User: How can a nanobody grip a largely helical patch where charged and nonpolar side chains lie side by side, when every buried charge gives up its water? My target is a DUF4031 domain-containing protein from Myxococcus.

Target: MTVYVDQLVPHPPPKDPATRRAGARHGHRWCHLLCDPDGEAELHAMAARIGLKREWFQAPPNASKPHYDLTPPVRADALAWGAVELERDGLRAYFARWNEHLAQRSAQR

Starting nanobody: QVQLQESGGGLVQPGGSLRLSCAASGTTLSDGATGWYRQAPGKERELVASIYVDGGTKYAESVEGRFTISRDNVKNTLYLQMNSLKPEDTAMYYCRDRRFDSWGQGTQVTVSS

Modelled complex:
Amino acid sequence: MTVYVDQLVPHPPPKDPATRRAGARHGHRWCHLLCDPDGEAELHAMAARIGLKREWFQAPPNASKPHYDLTPPVRADALAWGAVELERDGLRAYFARWNEHLAQRSAQR
Amino acid sequence: QVQLQESGGGLVQPGGSLRLSCAASGTTLSDGATGWYRQAPGKERELVASIYVDGGTKYAESVEGRFTISRDNVKNTLYLQMNSLKPEDTAMYYCRDRRFDSWGQGTQVTVSS
């Protein structure tokens, strides 16, 4: 099972000044530590190794897909331990795998 | 509040050795990823070595085989053993706790004939 990181994105300036200041304190950029469907065990193992707390984990219904948020130095730690960087084509394939998984769950209702 | 204090830097000849220490308070180093960084004059700060929660380590290519990172969980102290030092290792060395994103004040290492 593979664990992924997506791209660090500049956070668009939020309209709320307090939220804008909070983003500035965290470097204005972040990415996600991701897994494939049924890959949560590997996701949690990577997260623990690089020092993320389990309580920071996000998943449905509070998020669309299982993930952890990463700052730039922690993203580098994930890559050092074999996380796969998702770029344009890789990210497209990742979404396709999740869309197929979710469609199968809906068809089984 | 996390406090990190580096020590052990100094002047050393090429081929020599130094051991850096980073004493921590306000955090338990074994609970997060930590590492040593260095900054030479006019250059950006670069990662030198990391140690992870499970004790796994990673090194910059330029120091692999010469430097060893370790952690003493009883003393809550991070170490960097630097062997076979080269002039290009001259820099200010910092420890960093990545969970809290905290830095020490640094210790100078100068490698010169």
């Amino acid at each position: 099972m593979t664990v992924y990181v997506d791209q660090l994105v500049p956070h668009p300036p939020p309209k709320d000044p307090a939220t804008r200041r909070a983003g500035a304190r965290h470097g204005h950029r972040w990415c996600h530590l991701l897994c494939d469907p049924d890959g949560e065990a590997e996701l949690h193992a990577m997260a623990a190794r690089i020092g993320l707390k389990r309580e920071w984990f996000q998943a449905p219904p509070n998020a669309s897909k299982p993930h952890y948020d990463l700052t730039p130095p922690v993203r580098a730690d994930a890559l050092a331990w074999g996380a796969v960087e998702l770029e344009r084509d890789g990210l497209r394939a990742y979404f396709a795998r999740w869309n197929e998984h979710l469609a199968q769950r809906s068809a089984q209702r | 509040q996390v406090q990190l204090q580096e020590s052990g830097g100094g002047l050393v000849q090429p081929g020599g050795s130094l051991r850096l220490s980073c004493a921590a308070s306000g955090t338990t180093l074994s609970d997060g990823a930590t590492g040593w960084y260095r900054q030479a004059p006019g250059k950006e700060r670069e990662l030198v070595a990391s140690i992870y929660v499970d004790g796994g380590t990673k090194y910059a290519e330029s120091v692999e085989g010469r430097f060893t990172i370790s952690r003493d969980n009883v003393k809550n102290t991070l170490y960097l053993q630097m062997n076979s030092l080269k002039p290009e290792d001259t820099a200010m060395y910092y420890c960093r706790d990545r969970r809290f994103d905290s830095w020490g004040q640094g210790t100078q290492v100068t490698v010169s004939s």

Model: It needs to cover nonpolar surface while finding partners for the polar groups it buries. All structures and outcomes here are computed predictions, not measurements. Each step is compared with the template, the best design so far, and numbering runs sequentially along each chain rather than following an antibody scheme.

User: Is Y52P, in the binder's CDR2, expected to be deleterious to binding?

Model: Yes, it is predicted to be. Proline removes an aromatic ring and constrains the backbone, but neither the starting design nor this variant docks convincingly, so contacts cannot explain the loss.

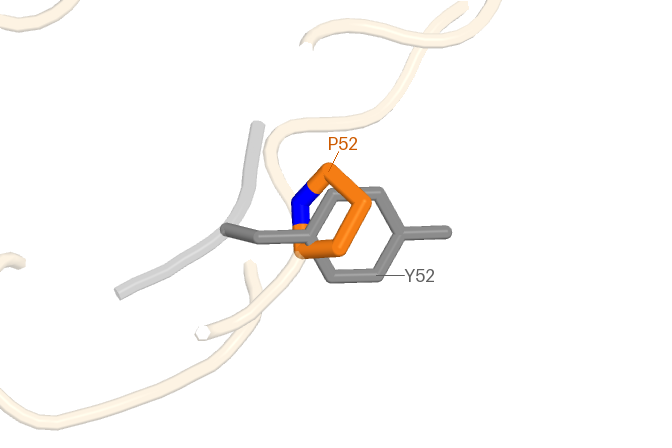
Y52P with the old binder laid onto the new pose and no target residue near enough to draw; close-ups show old side chains in gray, new ones in orange and target residues in blue. Only one of the repeated predictions is pictured each time, with dashes for its possible hydrogen bonds; only those that persist from model to model count as bonds in the text.

User: Is the R98E variant, changed in CDR3, modelled as a stronger or weaker binder than the template?

Model: Weaker, in the prediction. The replacement reverses a charge, but again there is no reliable pose to interpret. The starting design remains the template.

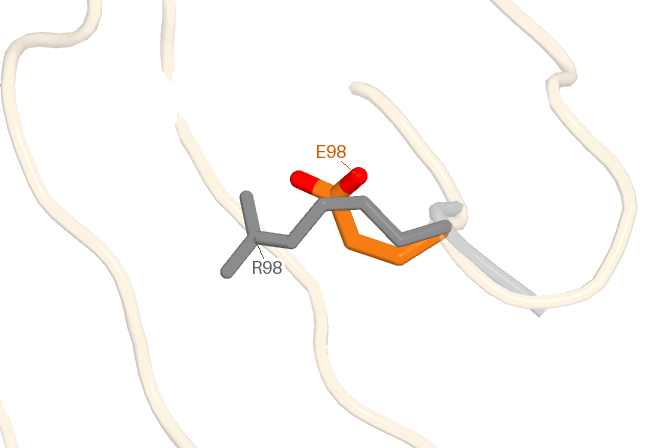
R98E with the old binder laid onto the new pose and no target residue within drawing range.

User: Is G32S in CDR1, combined with Y52R, predicted to give tighter binding, and so worth synthesizing?

Model: No, it is predicted to bind worse. The docking stays uncertain, and this step alone cannot assign the loss to either replacement.

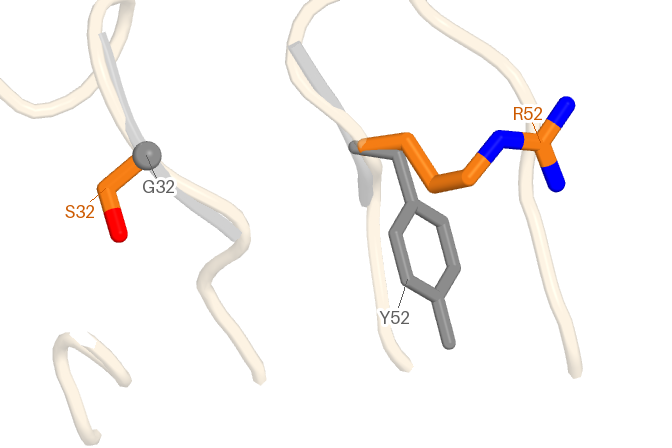
G32S and Y52R with the old binder laid onto the new pose and no target residue nearby to draw.

User: Is G32S by itself deleterious?

Model: No, it is predicted to be highly advantageous, and it becomes the template. The nanobody now adopts a defined pose, although its Ser32 only grazes the target's Gly51. That contact hardly explains the gain; serine may instead steady CDR1 by limiting the freedom glycine allows. The comparison also points to Y52R as the liability in the previous pair.

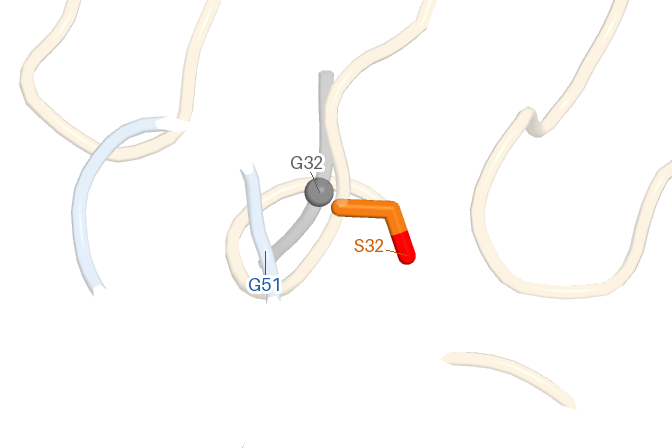
G32S beside the target's Gly51.

User: Is R98G expected to make a stronger or weaker binder?

Model: A far weaker one, by prediction. In the template, the binder's Arg98 lies against the target's Pro73 and Asp77 and forms a salt bridge with the latter. Glycine can supply neither packing nor charge, and the defined pose disappears.

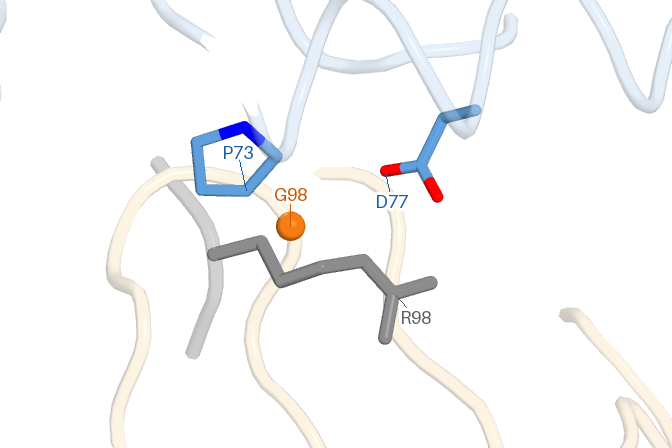
R98G with the target's Pro73 and Asp77.

User: Is R99I, also in CDR3, worth making?

Model: Likely so, as it is predicted to bind better. The binder's Arg99 rests on the target's Trp56 but brings a positive charge close to the target's Lys53. Isoleucine keeps the tryptophan contact and adds one with the target's Gly51. Relief of repulsion and nonpolar packing plausibly both help, and Ile99 joins the template.

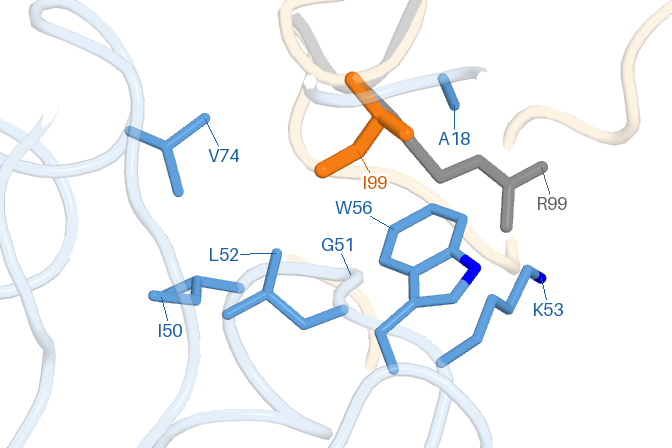
R99I amid target residues including Gly51, Lys53 and Trp56.

User: Is the pair D31E in CDR1 and G56A in CDR2 deleterious?

Model: No, the pair is computed to be advantageous, and both are carried forward. The binder's Asp31 only brushes the target's Gly51 and Lys53, whereas the longer glutamate forms a salt bridge with Lys53. Meanwhile, alanine's methyl group turns a glancing contact with the target's Trp81 into real packing. This step cannot divide the credit.

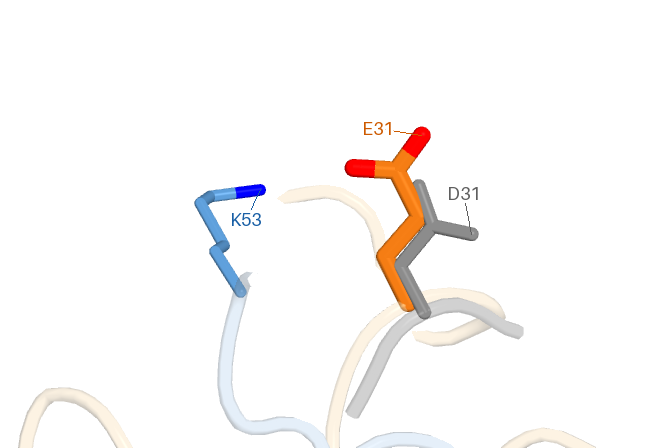
D31E with the target's Lys53.

User: With Y52H and D54Q together in CDR2, is predicted binding stronger or weaker?

Model: Much weaker, as modelled. The binder's Tyr52 nestles against the target's Arg49, Ile50, Asp77 and Trp81, with a hydrogen bond to Asp77. The binder's Asp54 packs against Arg49 and forms a salt bridge with it. Histidine is shorter than tyrosine and glutamine has no charge, so either could account for the variant's failure to dock reliably.

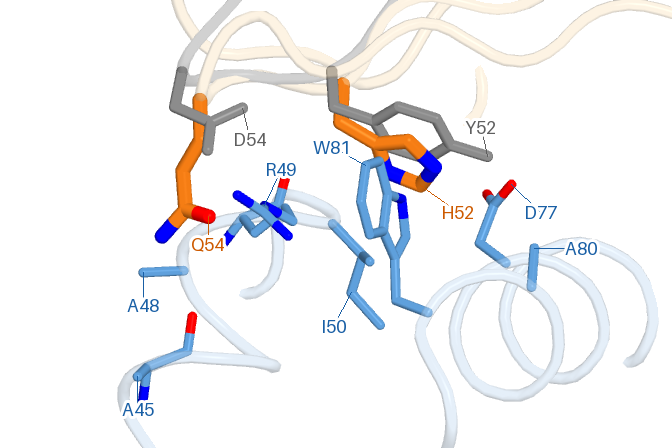
Y52H and D54Q laid onto the template's pose, near target residues including Arg49, Ile50, Asp77 and Trp81.

User: Would R96I in CDR3 be worth synthesizing?

Model: No, it is expected to bind far worse. The binder's Arg96 reaches the target's Pro73, while isoleucine makes no lasting contact, suggesting that length matters here. A new salt bridge between the binder's Asp101 and the target's Arg25 does not compensate.

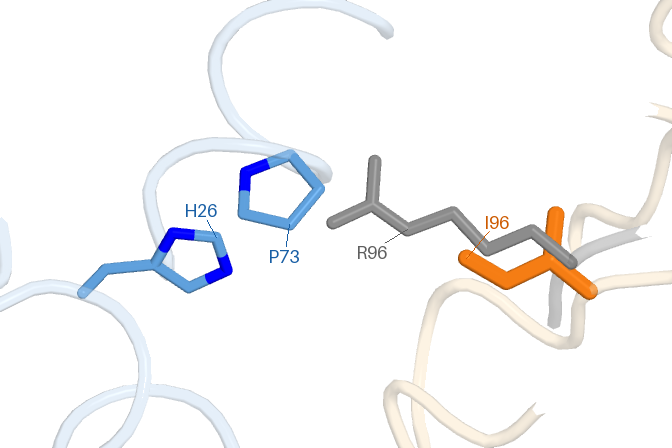
R96I with the target's His26 and Pro73.

User: Is Y52L deleterious?

Model: Yes, severely so in the prediction. Leucine still touches the target's Arg49 and Trp81 but loses Ile50 and Asp77, hydrogen bond included. The binder's Ala33 also leaves Ile50, and its Lys58 loses a hydrogen bond to the backbone of the target's Ala80. Tyrosine's ring and hydroxyl seem to seat this whole region in a way that hydrophobicity alone cannot.

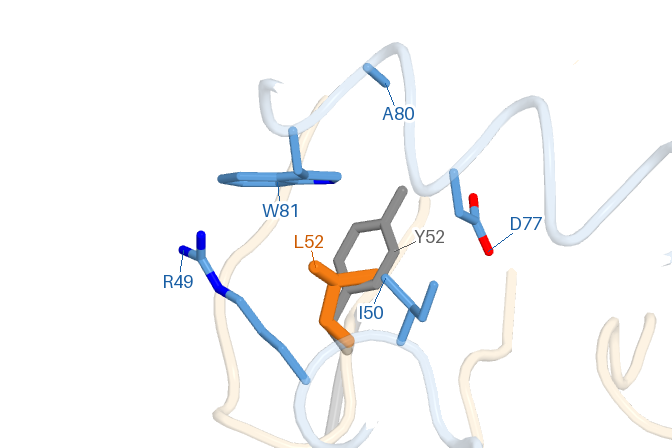
Y52L among the target's Arg49, Ile50, Asp77, Ala80 and Trp81.

User: Is the S32R variant modelled as stronger or weaker than the template?

Model: It is expected to be weaker. Where the binder's serine lightly touches the target's Gly51, arginine places a positive charge near the target's Lys53. The likely repulsion echoes that of the binder's former Arg99.

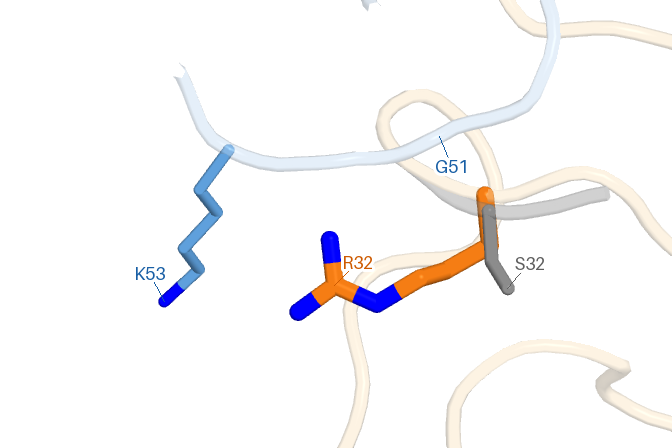
S32R with the target's Gly51 and Lys53.

User: Is D101W, in CDR3, worth making, judging by its predicted affinity?

Model: No, predicted binding is far worse. The binder's Asp101 packs against the target's Ala22 and Arg25 and hydrogen-bonds to His26. Tryptophan lies on Arg25 and makes a backbone hydrogen bond with it, but gives up the other two partners. The binder's Arg96 also loses the target's Pro73, so the bulky ring may be displacing the loop.

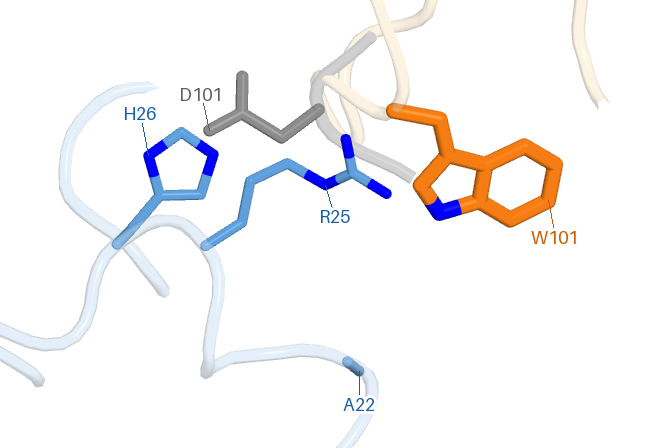
D101W with the target's Ala22, Arg25 and His26.

User: Are D54R and A56F together deleterious?

Model: Yes, the predicted loss is large, and no dependable pose remains. Arginine at binder position 54 would face the target's Arg49 with like charge in place of a salt bridge. Phenylalanine may crowd the target's Trp81, where alanine fits. Either could be responsible.

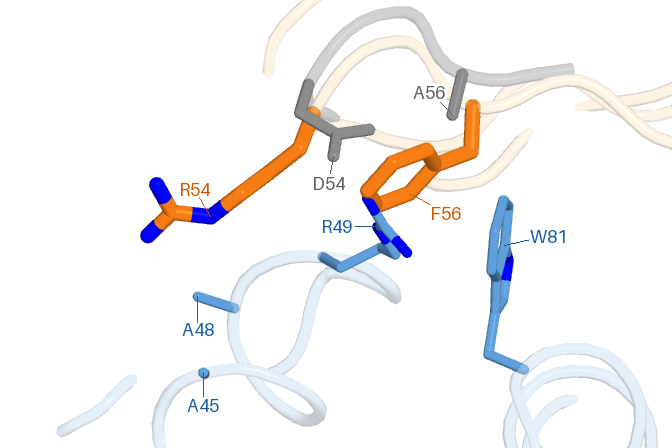
D54R and A56F laid onto the template's pose, with the target's Ala45, Ala48, Arg49 and Trp81.

User: Is D101K predicted to give a stronger or weaker binder?

Model: Far weaker, as modelled, and the docking becomes uncertain. Lysine cannot accept a hydrogen bond from the target's His26 as aspartate can, and it would bring positive charge toward the target's Arg25, which probably adds to the cost.

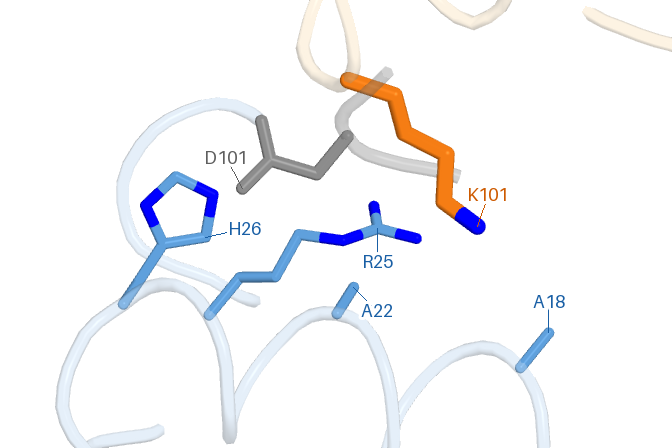
D101K with the target's Ala18, Ala22, Arg25 and His26.

User: Is V53L in CDR2 worth synthesizing?

Model: No, its computed binding is weaker. Like the binder's Val53, leucine packs on the target's Arg49 and shares a backbone-to-backbone hydrogen bond with it, and it even adds the target's Gly51. The contacts leave the loss unexplained, though valine's branching near the backbone may suit the loop better.

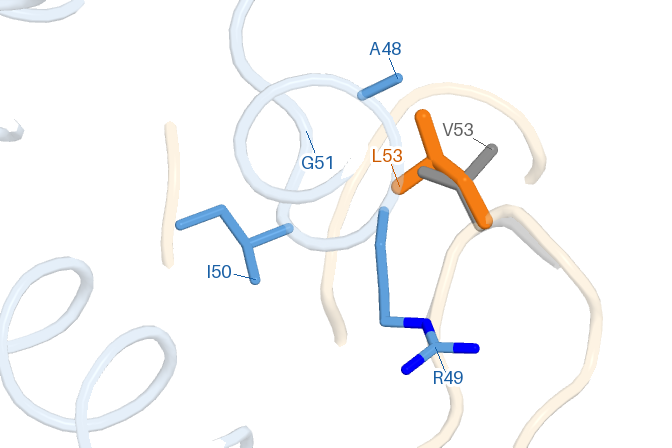
V53L with the target's Ala48, Arg49, Ile50 and Gly51.

User: Is E31D deleterious?

Model: No, it is predicted to be about neutral, and the template keeps Glu31. Aspartate gives up the salt bridge with the target's Lys53 and only skims the target's Gly51, so that bridge seems to be worth little. Since this variant retains Ala56, G56A probably supplied most of the earlier pair's gain.

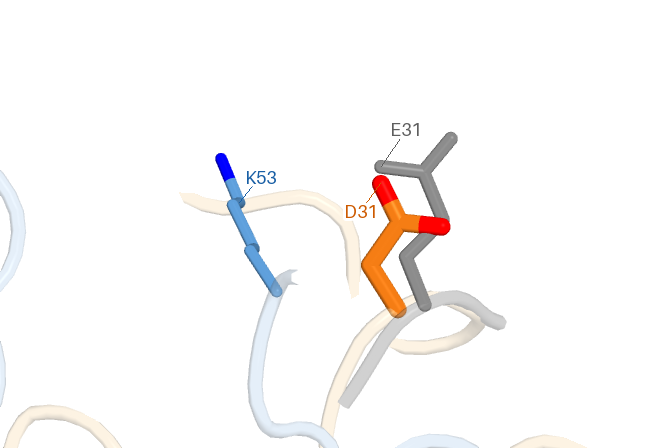
E31D with the target's Lys53.

User: Is the D101L variant expected to be stronger or weaker?

Model: Weaker in the prediction, though less drastically than with tryptophan or lysine. Leucine packs on the target's His26 and Pro73, but the hydrogen bond and the contacts with Ala22 and Arg25 are gone, and the binder's Arg96 again loses Pro73. Nonpolar packing apparently cannot stand in for a small, negatively charged hydrogen-bond acceptor.

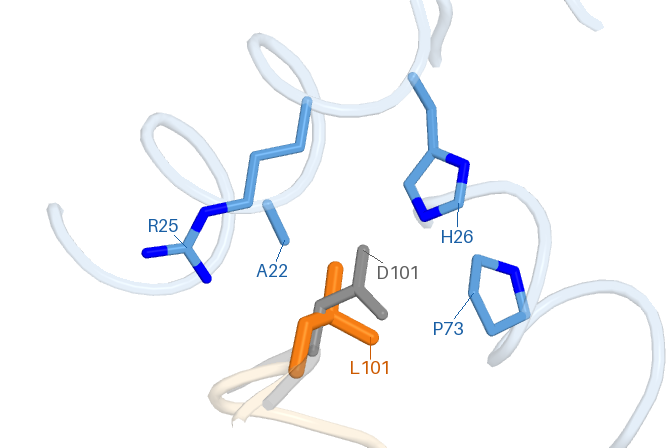
D101L with the target's Ala22, Arg25, His26 and Pro73.

User: Which design is best overall?

Model: The template carrying D31E, G32S, G56A and R99I. It has a confidently modelled interface and is predicted to bind far better than the start.

Final nanobody: QVQLQESGGGLVQPGGSLRLSCAASGTTLSESATGWYRQAPGKERELVASIYVDGATKYAESVEGRFTISRDNVKNTLYLQMNSLKPEDTAMYYCRDRIFDSWGQGTQVTVSS

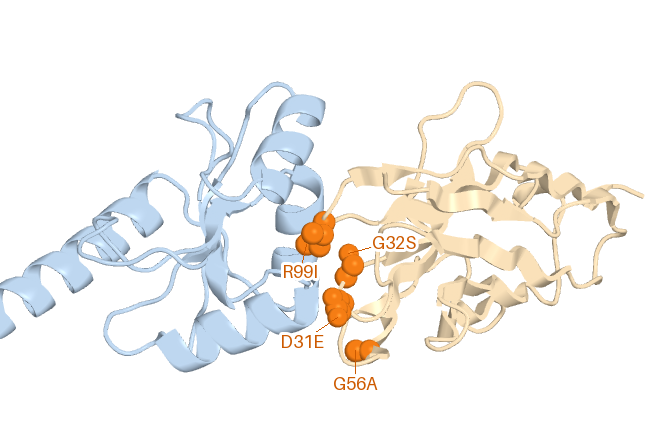
The final complex, with the target in pale blue, the binder in pale orange and side chains that differ from the start as orange spheres.

User: What does this target want from a binder?

Model: In CDR2, the predictions favor tyrosine at 52, packing among the target's Arg49, Ile50 and Trp81 and hydrogen-bonding to Asp77. Around it they favor valine at 53 and probably alanine at 56, against Trp81. The binder's Asp54 pairs with Arg49, although it is never varied alone.

In CDR3, they favor arginines at 96 and 98, both reaching the target's Pro73 and the latter bridging to Asp77. Position 99 prefers nonpolar isoleucine against the target's Trp56, and 101 prefers aspartate beside its Arg25 and His26. In CDR1, serine at 32 appears important for a defined pose, while 31 accepts either acidic residue. The binder's Ala33, Lys58 and Phe100 also touch the target but remain untested.

The predictions argue against positive charge near the target's Lys53 or Arg25, bulky or nonpolar side chains at binder position 101, and shortening the binder's Arg96 or Arg98. Every variant that gives up the binder's Tyr52 is also predicted to bind worse.